# Fitting a nanobody to a Streptomyces anti-sigma factor antagonist

The surface this nanobody covers is mostly helical, with greasy side chains interspersed among serines, threonines and a few charges. It belongs to an anti-sigma factor antagonist from Streptomyces, and the sequence may represent just one domain.

Target: MVGEDGIRMRVEHREAGVAVVTLAGEIDTWNLPTLRESLGLLPDDGVHHLVLDLSGVEFLESGGLSVMIELYRRLHRKGGSLRLAAVPEWLRQVLETTGLEQILPAHFDVPAALAAVPTNPSSA

Starting nanobody: EVQLQASGGGLVQAGGSLRLSCAASRSVLRNGINGWYRQAPGKQRELVASIFENDNTLYPDSVKGRFAISRDNAENTVYLQMNSLKPEDTAVYYCNTLGRRLRIFWGQGTQVTVSS

Predicted complex (target, then binder):
């Protein structure tokens, strides 16, 4: 899949408009622009519901949260969703402390996140 | 050492407005995520506004359309404009910054009291 210094990204399309992205490694200043671009292509390519599997993320700069918010907004404008799966405890604490969990639902694992994705296609 | 100071609180009548300020001791706001939070007695601290380094903002439904967060990087200051205030907005308001490396720095709070 797509690999940059310090981070690995894999995209799995599950069903029409639904994709799982697995991220592993370190999200930092060096790879953040590439990650932002790669994730940004998914809404443009017809992905409406996206699950980010964060189980392998070892480090995250604050810009990574900004990328997630931008992705959330793009998906939300199209009637879609962004969900997080397998969020490391250190990152979960950041999300809870800042209140970001209110817009970025975090699920125990990918199957749980996928089960929460709406089963009806958006008519809007 | 990053130090944050929230100010601008006070007593205001329902329907009124207040503007809170959060000054940072260092130029750290432009590379981080800044937030305003509130805590009423006996309740958990809750987010009321956040602003990201790209100036995207986030508000819970309880204040959306009434509160606005902004940032002045030249002054190292984050603001919260609060309009159409209600008694349930009564709380101690805190600001924070989440630095680039996800370190959280909290300011001391400022009391906002909204009378009916």
């Amino acid at each position: 899949m797509v690999g940059e210094d310090g981070i690995r990204m894999r995209v799995e399309h599950r069903e029409a408009g639904v994709a799982v992205v697995t991220l592993a490694g370190e999200i930092d200043t060096w790879n953040l622009p590439t990650l932002r671009e790669s994730l940004g292509l998914l809404p443009d390519d017809g992905v409406h519901h996206l699950v980010l599997d964060l189980s392998g993320v070892e480090f995250l700069e604050s810009g990574g949260l900004s990328v997630m918010i931008e992705l959330y907004r793009r998906l939300h404008r199209k009637g879609g969703s962004l969900r997080l799966a397998a969020v490391p405890e250190w990152l979960r604490q950041v999300l809870e402390t800042t209140g970001l969990e209110q817009i970025l639902p975090a699920h125990f694992d990918v199957p749980a996140a996928l089960a929460a994705v709406p089963t009806n296609p958006s008519s809007a | 050492e990053v130090q944050l100071q929230a100010s601008g609180g006070g007593l205001v009548q329902a329907g009124g407005s207040l503007r809170l300020s959060c000054a940072a001791s260092r130029s750290v706001l432009r590379n981080g995520i800044n937030g305003w939070y509130r805590q009423a007695p006996g309740k958990q601290r809750e987010l009321v506004a956040s602003i990201f380094e790209n100036d995207n903002t986030l508000y819970p439904d309880s204040v959306k359309g009434r509160f606005a967060i902004s940032r002045d990087n030249a002054e190292n200051t984050v603001y919260l404009q609060m309009n159409s205030l209600k008694p349930e907005d009564t709380a101690v308001y805190y600001c924070n910054t989440l630095g680039r490396r996800l370190r959280i720095f909290w300011g001391q709070g400022t009391q906002v009291t909204v009378s009916s």

Numbering runs sequentially along each chain, without an antibody scheme. All structures here are computed, and every effect on binding is a prediction rather than a measurement.

At the start, the nanobody's CDR2 loop faces the target's S66, I69 and R73, its CDR3 lies along L60, E61, S62 and V94, and its framework meets T97 and T98. Each mutant is made from the best design so far.

## F52→V/L102→N

Versus the starting design, F52→V/L102→N is predicted to bind far worse. The binder's F52, in CDR2, touches the target's S66, I69 and L100, and the shorter valine no longer reaches L100. In CDR3, asparagine keeps L102's contact with target V94 and hydrogen-bonds to the L60 backbone, but loses S62. Both replacements remove hydrophobic surface, so either could be responsible.

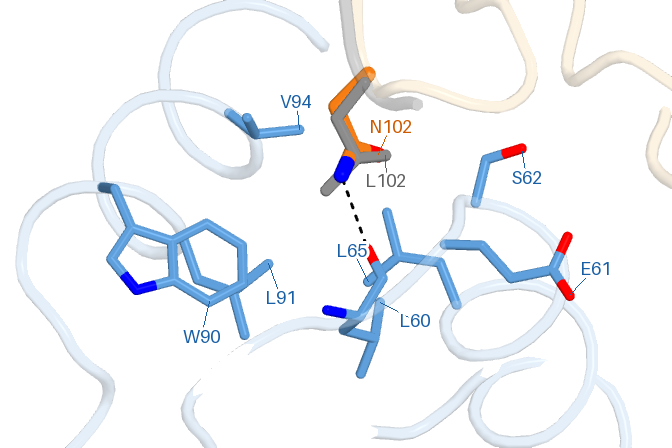
L102→N near target L60, S62 and V94, with the old side chain gray, the new one orange and target residues blue. Throughout, dashed lines are the polar contacts of just the one model drawn; some don't hold up in repeat predictions, and the text doesn't count them.

## F52→K/E53→M

For F52→K/E53→M, predicted binding to the target is much lower. The binder gives up both the ring at 52 and the hydrogen bonds from E53 to the target's S66 and G63 backbone. The mutant has no reliable modelled placement, so its new contacts are unknown.

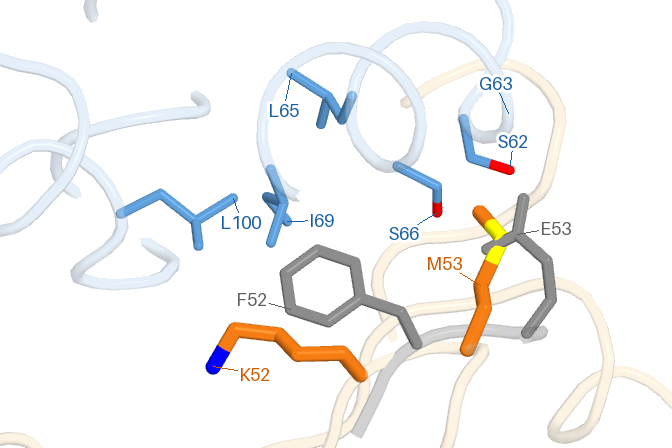
F52→K/E53→M with target S62, G63, S66, I69 and L100.

## F52→L/E53→R

In simulations of the complex, F52→L/E53→R binds far less favorably than the starting design. Leucine keeps position 52 hydrophobic but is smaller, while arginine reverses the charge beside target G63 and S66. The binder's position is again uncertain, and the two effects cannot be separated.

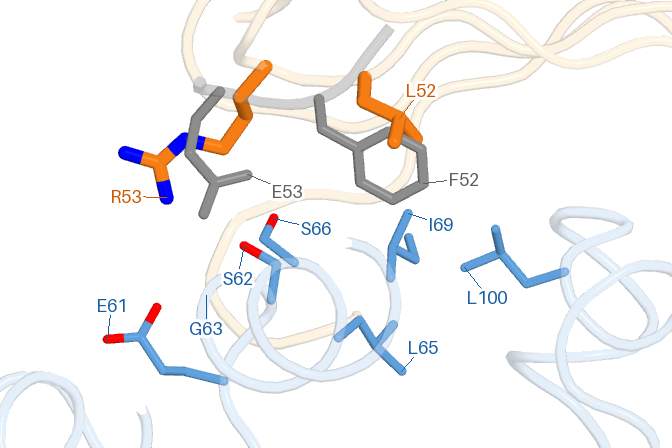
F52→L/E53→R with target E61, G63, S66, I69 and L100.

## F52→R

Compared with the start, F52→R is expected to bind far worse. This mutant also fails to settle convincingly on the target, but here a single replacement is enough. A flexible, charged side chain is probably a poor substitute for a ring resting against the target's I69 and L100.

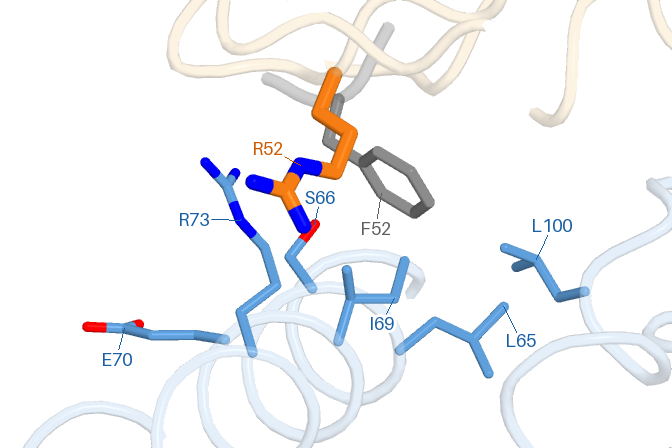
F52→R with target S66, I69, R73 and L100.

## F52→Q/N54→R

For F52→Q/N54→R, computed binding is lower. Glutamine retains only target I69 from the ring's contacts. The binder's N54 merely grazes target S66 and E70, whereas arginine forms a salt bridge with E70. It also runs into the target's positively charged R36, which may offset that attraction.

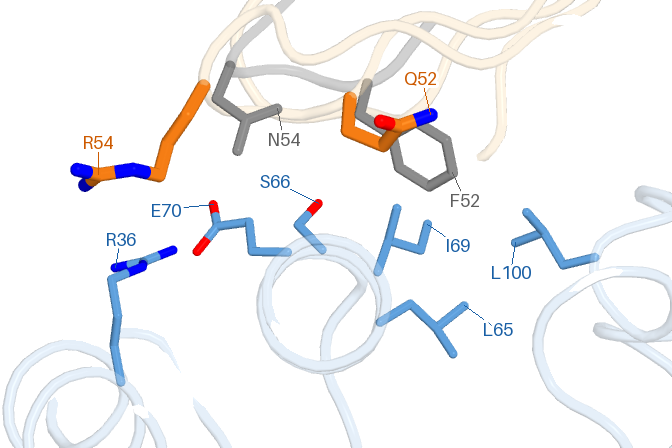
F52→Q/N54→R with target R36, I69, E70 and L100.

## F52→L/L98→H

In the modelled complex, F52→L/L98→H binds less favorably than the starting design. Leucine at 52 touches target I69 and E70 but misses S66 and L100. In CDR3, histidine trades L98's contact with target V94 for T98, and the binder's L102 and I104 lose V94 and T97, respectively. Weakened hydrophobic contact in either loop could explain the decline.

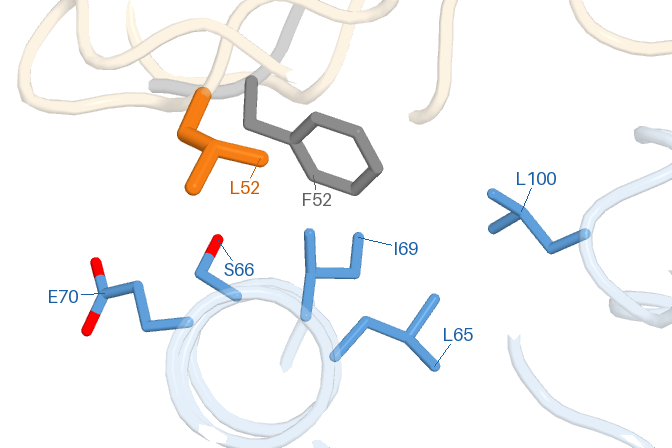
F52→L with target S66, I69, E70 and L100.

## N56→S

Versus the start, N56→S is predicted to bind worse. The binder's N56, in CDR2, lies against target R73, and serine swaps that contact for a hydrogen bond to the same residue. An exposed hydrogen bond competes with water, so it may not repay the surface lost with a smaller side chain.

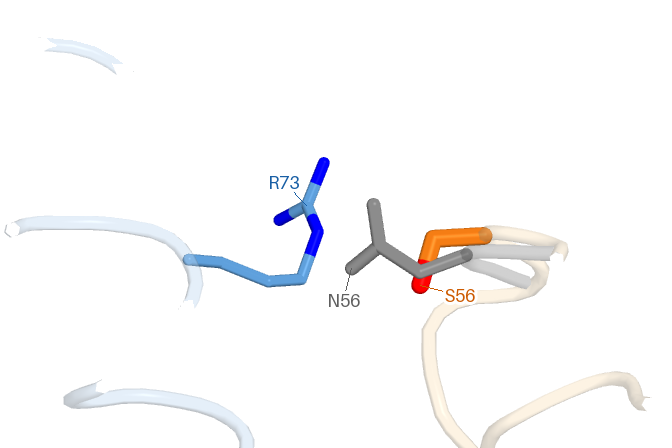
N56→S beside target R73, with the old binder laid onto the new pose.

## L58→K

For L58→K, predicted binding is lower. Like leucine, lysine touches target I103, but it brings a charge to a greasy neighbor. Contacts shift elsewhere too: the binder's F52 loses target S66, and E53 loses its hydrogen bond to the G63 backbone. CDR2 seems to sit better with leucine here.

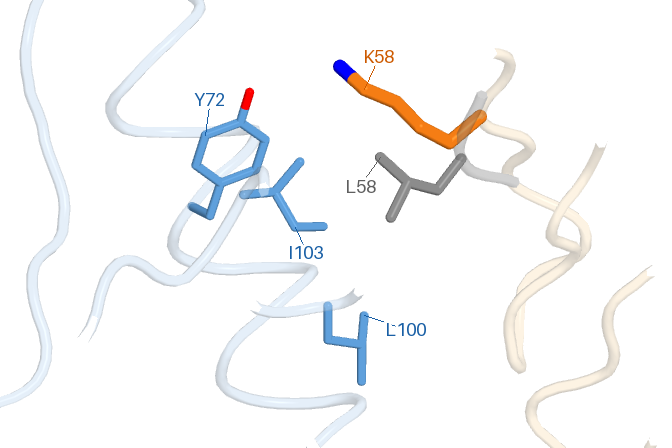
L58→K with target Y72, L100 and I103.

## E53→P

In simulations, E53→P binds about as favorably as the starting design. Proline cannot make glutamate's hydrogen bonds to target G63 and S66, and leans on S62 instead. Meanwhile, the binder's R101 picks up target F59 and its L102 picks up L65, perhaps balancing the loss. The starting design stays in place.

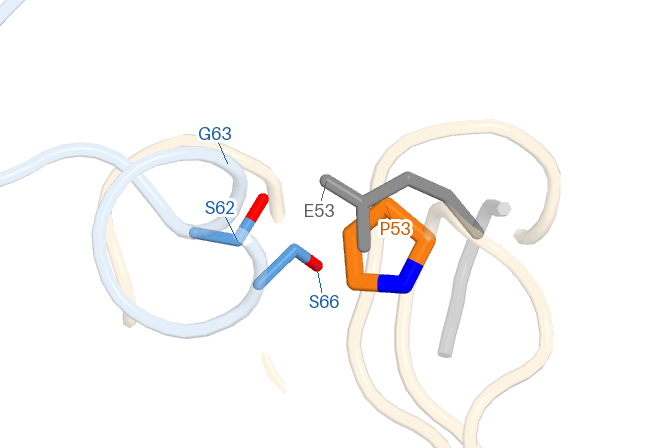
E53→P with target S62, G63 and S66.

## G99→N

Versus the starting design, G99→N is predicted to bind better. This CDR3 position only brushes target S62, before and after, so contacts do not explain the gain. Replacing a flexible glycine might steady the loop, though that is conjecture. The mutant becomes the best design so far, and N99 is carried forward.

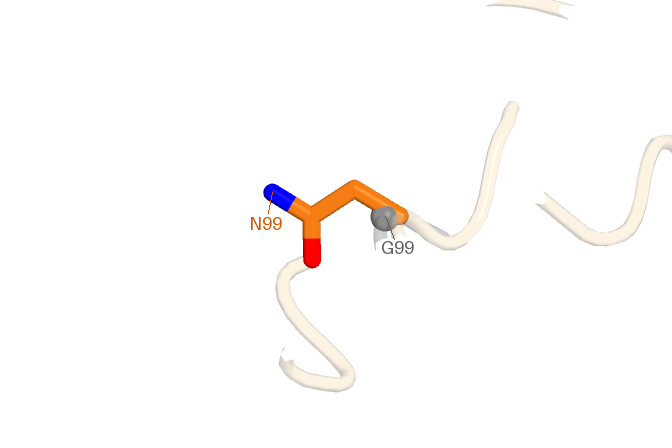
G99→N, with no target residue close enough to be drawn.

## I33→T/L98→V

For I33→T/L98→V, computed binding is higher than for the best design so far. The binder's I33, in CDR1, rests on target S62 and L65, and its L98 on V94. Their smaller successors only skim the surface.

The new hydrogen bonds lie elsewhere. The binder's Y37 switches from the backbone of target T98 to that of T97, and the binder's S50 takes up the T98 backbone. Less bulk may let the nanobody settle differently, though neither replacement can be credited alone. Both are kept.

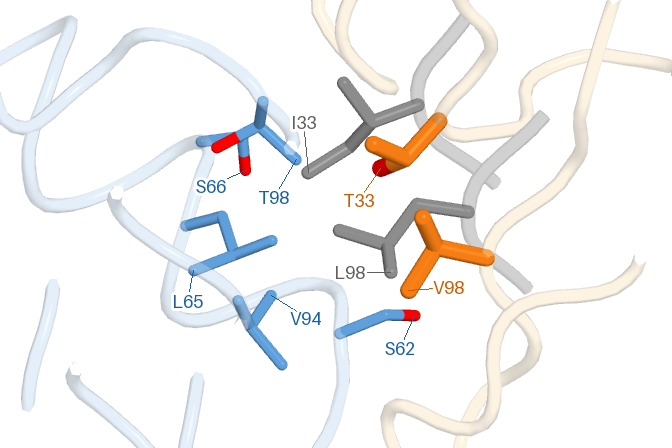
I33→T/L98→V with target S62, L65, V94 and T98.

## N54→L/R100→H

In the modelled complex, N54→L/R100→H binds less favorably than the best design so far. In that design, the binder's N54 hydrogen-bonds to target E70 and the S66 backbone, which leucine's side chain cannot do. The binder's R100 forms a salt bridge with target E61. Histidine loses it, although it keeps the backbone pairing with S62 and adds a hydrogen bond there. Either polar loss could matter.

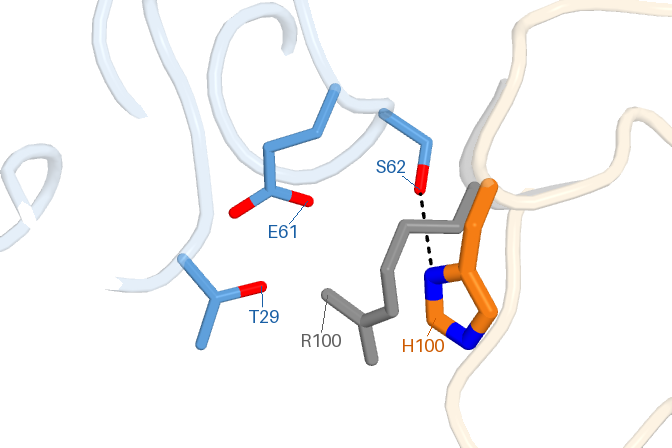
R100→H with target T29, E61 and S62.

## E53→P on the updated design

Versus the best design so far, E53→P is predicted to bind far worse. Here the binder's E53 hydrogen-bonds to target S62 and the G63 backbone, despite sitting near the like-charged E61. Proline only rests against S62, while the binder's N54 loses its bond to the S66 backbone and L102 loses target W90.

The same replacement was neutral earlier, when new CDR3 contacts accompanied it. None appear this time, which suggests that tolerance for proline depends on how the rest of the binder sits.

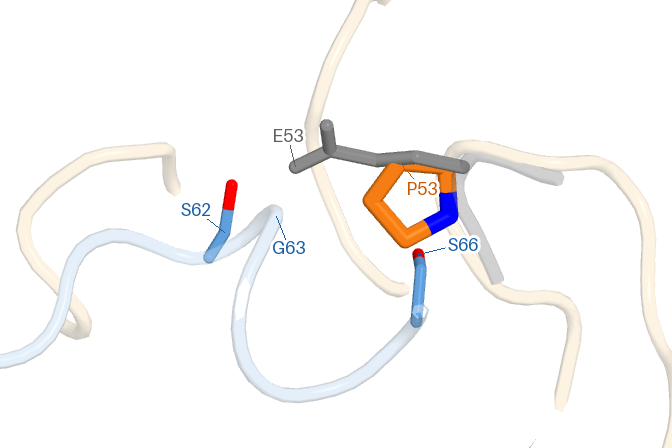
E53→P in the updated design, with target S62, G63 and S66.

## N56→F

For N56→F, predicted binding is higher than for the best design so far. Asparagine at this stage touches target I69 and hydrogen-bonds to R73. Phenylalanine gives up that bond but spans I69, R73 and I103. A broad ring suits such a site, since it can cover aliphatic side chains and lie against an arginine. The binder's E53 also moves clear of target E61, while losing its bond to G63. F56 is carried forward.

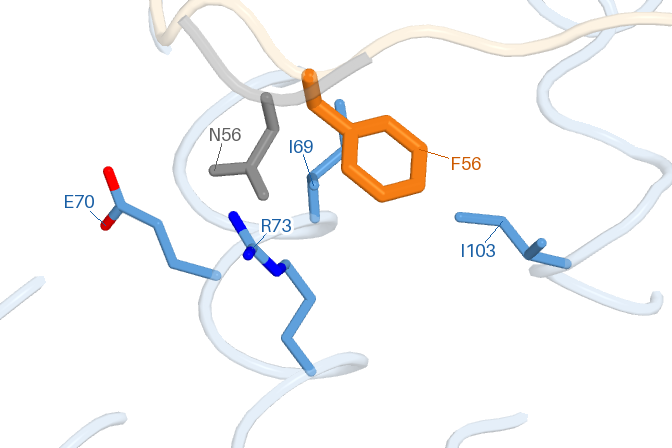
N56→F with target I69, R73 and I103.

## F56→R

In simulations, F56→R binds far less favorably than the best design so far. Arginine still touches target I69 and R73 and adds E70, but it loses I103 and puts a positive charge beside R73. Repulsion and reduced hydrophobic coverage probably both contribute.

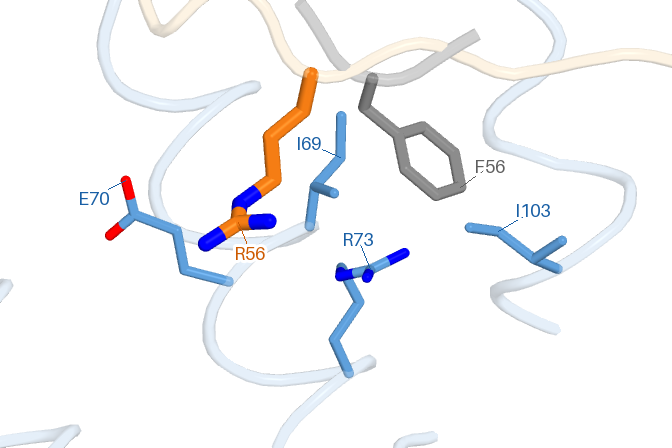
F56→R with target I69, E70, R73 and I103.

## F56→L

Versus the best design so far, F56→L is expected to bind far worse. Leucine keeps target I69 and R73 but falls short of I103, and the binder's N54 and L58 lose target S66 and G99, respectively. With no charge introduced, this suggests that the ring's reach and shape matter beyond simple greasiness.

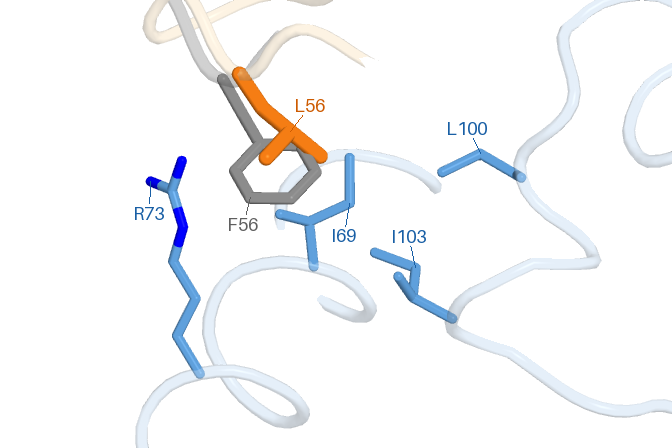
F56→L with target I69, R73, L100 and I103.

## What this target wants from a binder

The best design overall carries I33→T/N56→F/L98→V/G99→N. It is predicted to bind far better than the start, and its interface is modelled with confidence.

Final nanobody: EVQLQASGGGLVQAGGSLRLSCAASRSVLRNGTNGWYRQAPGKQRELVASIFENDFTLYPDSVKGRFAISRDNAENTVYLQMNSLKPEDTAVYYCNTVNRRLRIFWGQGTQVTVSS

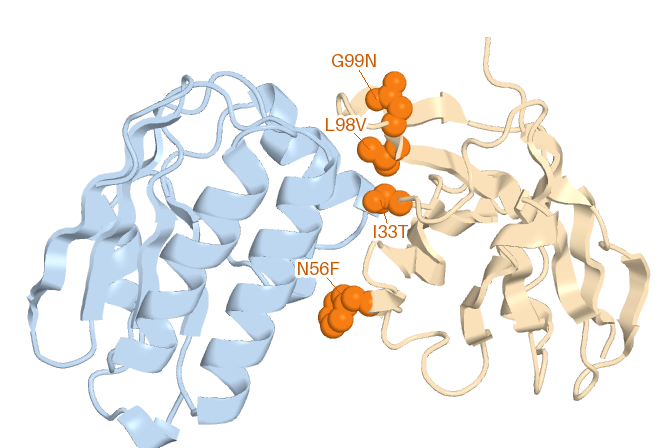
The whole final complex, with the target pale blue, the binder pale orange and side chains that differ from the start as orange spheres.

The predictions favor aromatic rings in CDR2. The binder's F52 covers target I69, T98 and L100, while F56 covers I69, R73 and I103. Every mutant lacking F52 fares worse, although only arginine is tried there alone. Nearby, the binder's L58 meets target G99 and L100, and leucine is preferred to lysine.

Around the target's E61, S62 and S66, the predictions favor keeping polar partners. The binder's E53 hydrogen-bonds to S62, its N54 touches S66, and its R100 pairs with E61 and the S62 backbone. Its hydrophobic L102 lies against target L60, L65 and V94. The evidence for N54, R100 and L102 comes only from paired replacements.

Along the target's T97 and T98, the binder's Y37 and S50 offer hydroxyls to the backbone, while I104 and W106 rest on T97. This arrangement goes with the smaller T33 and V98, favored as a pair. The binder's N99 also helps, for reasons the contacts leave open.

The predictions argue against shrinking either ring, putting positive charge at binder positions 52, 56 or 58, and assuming that proline at 53 stays harmless once other residues have changed.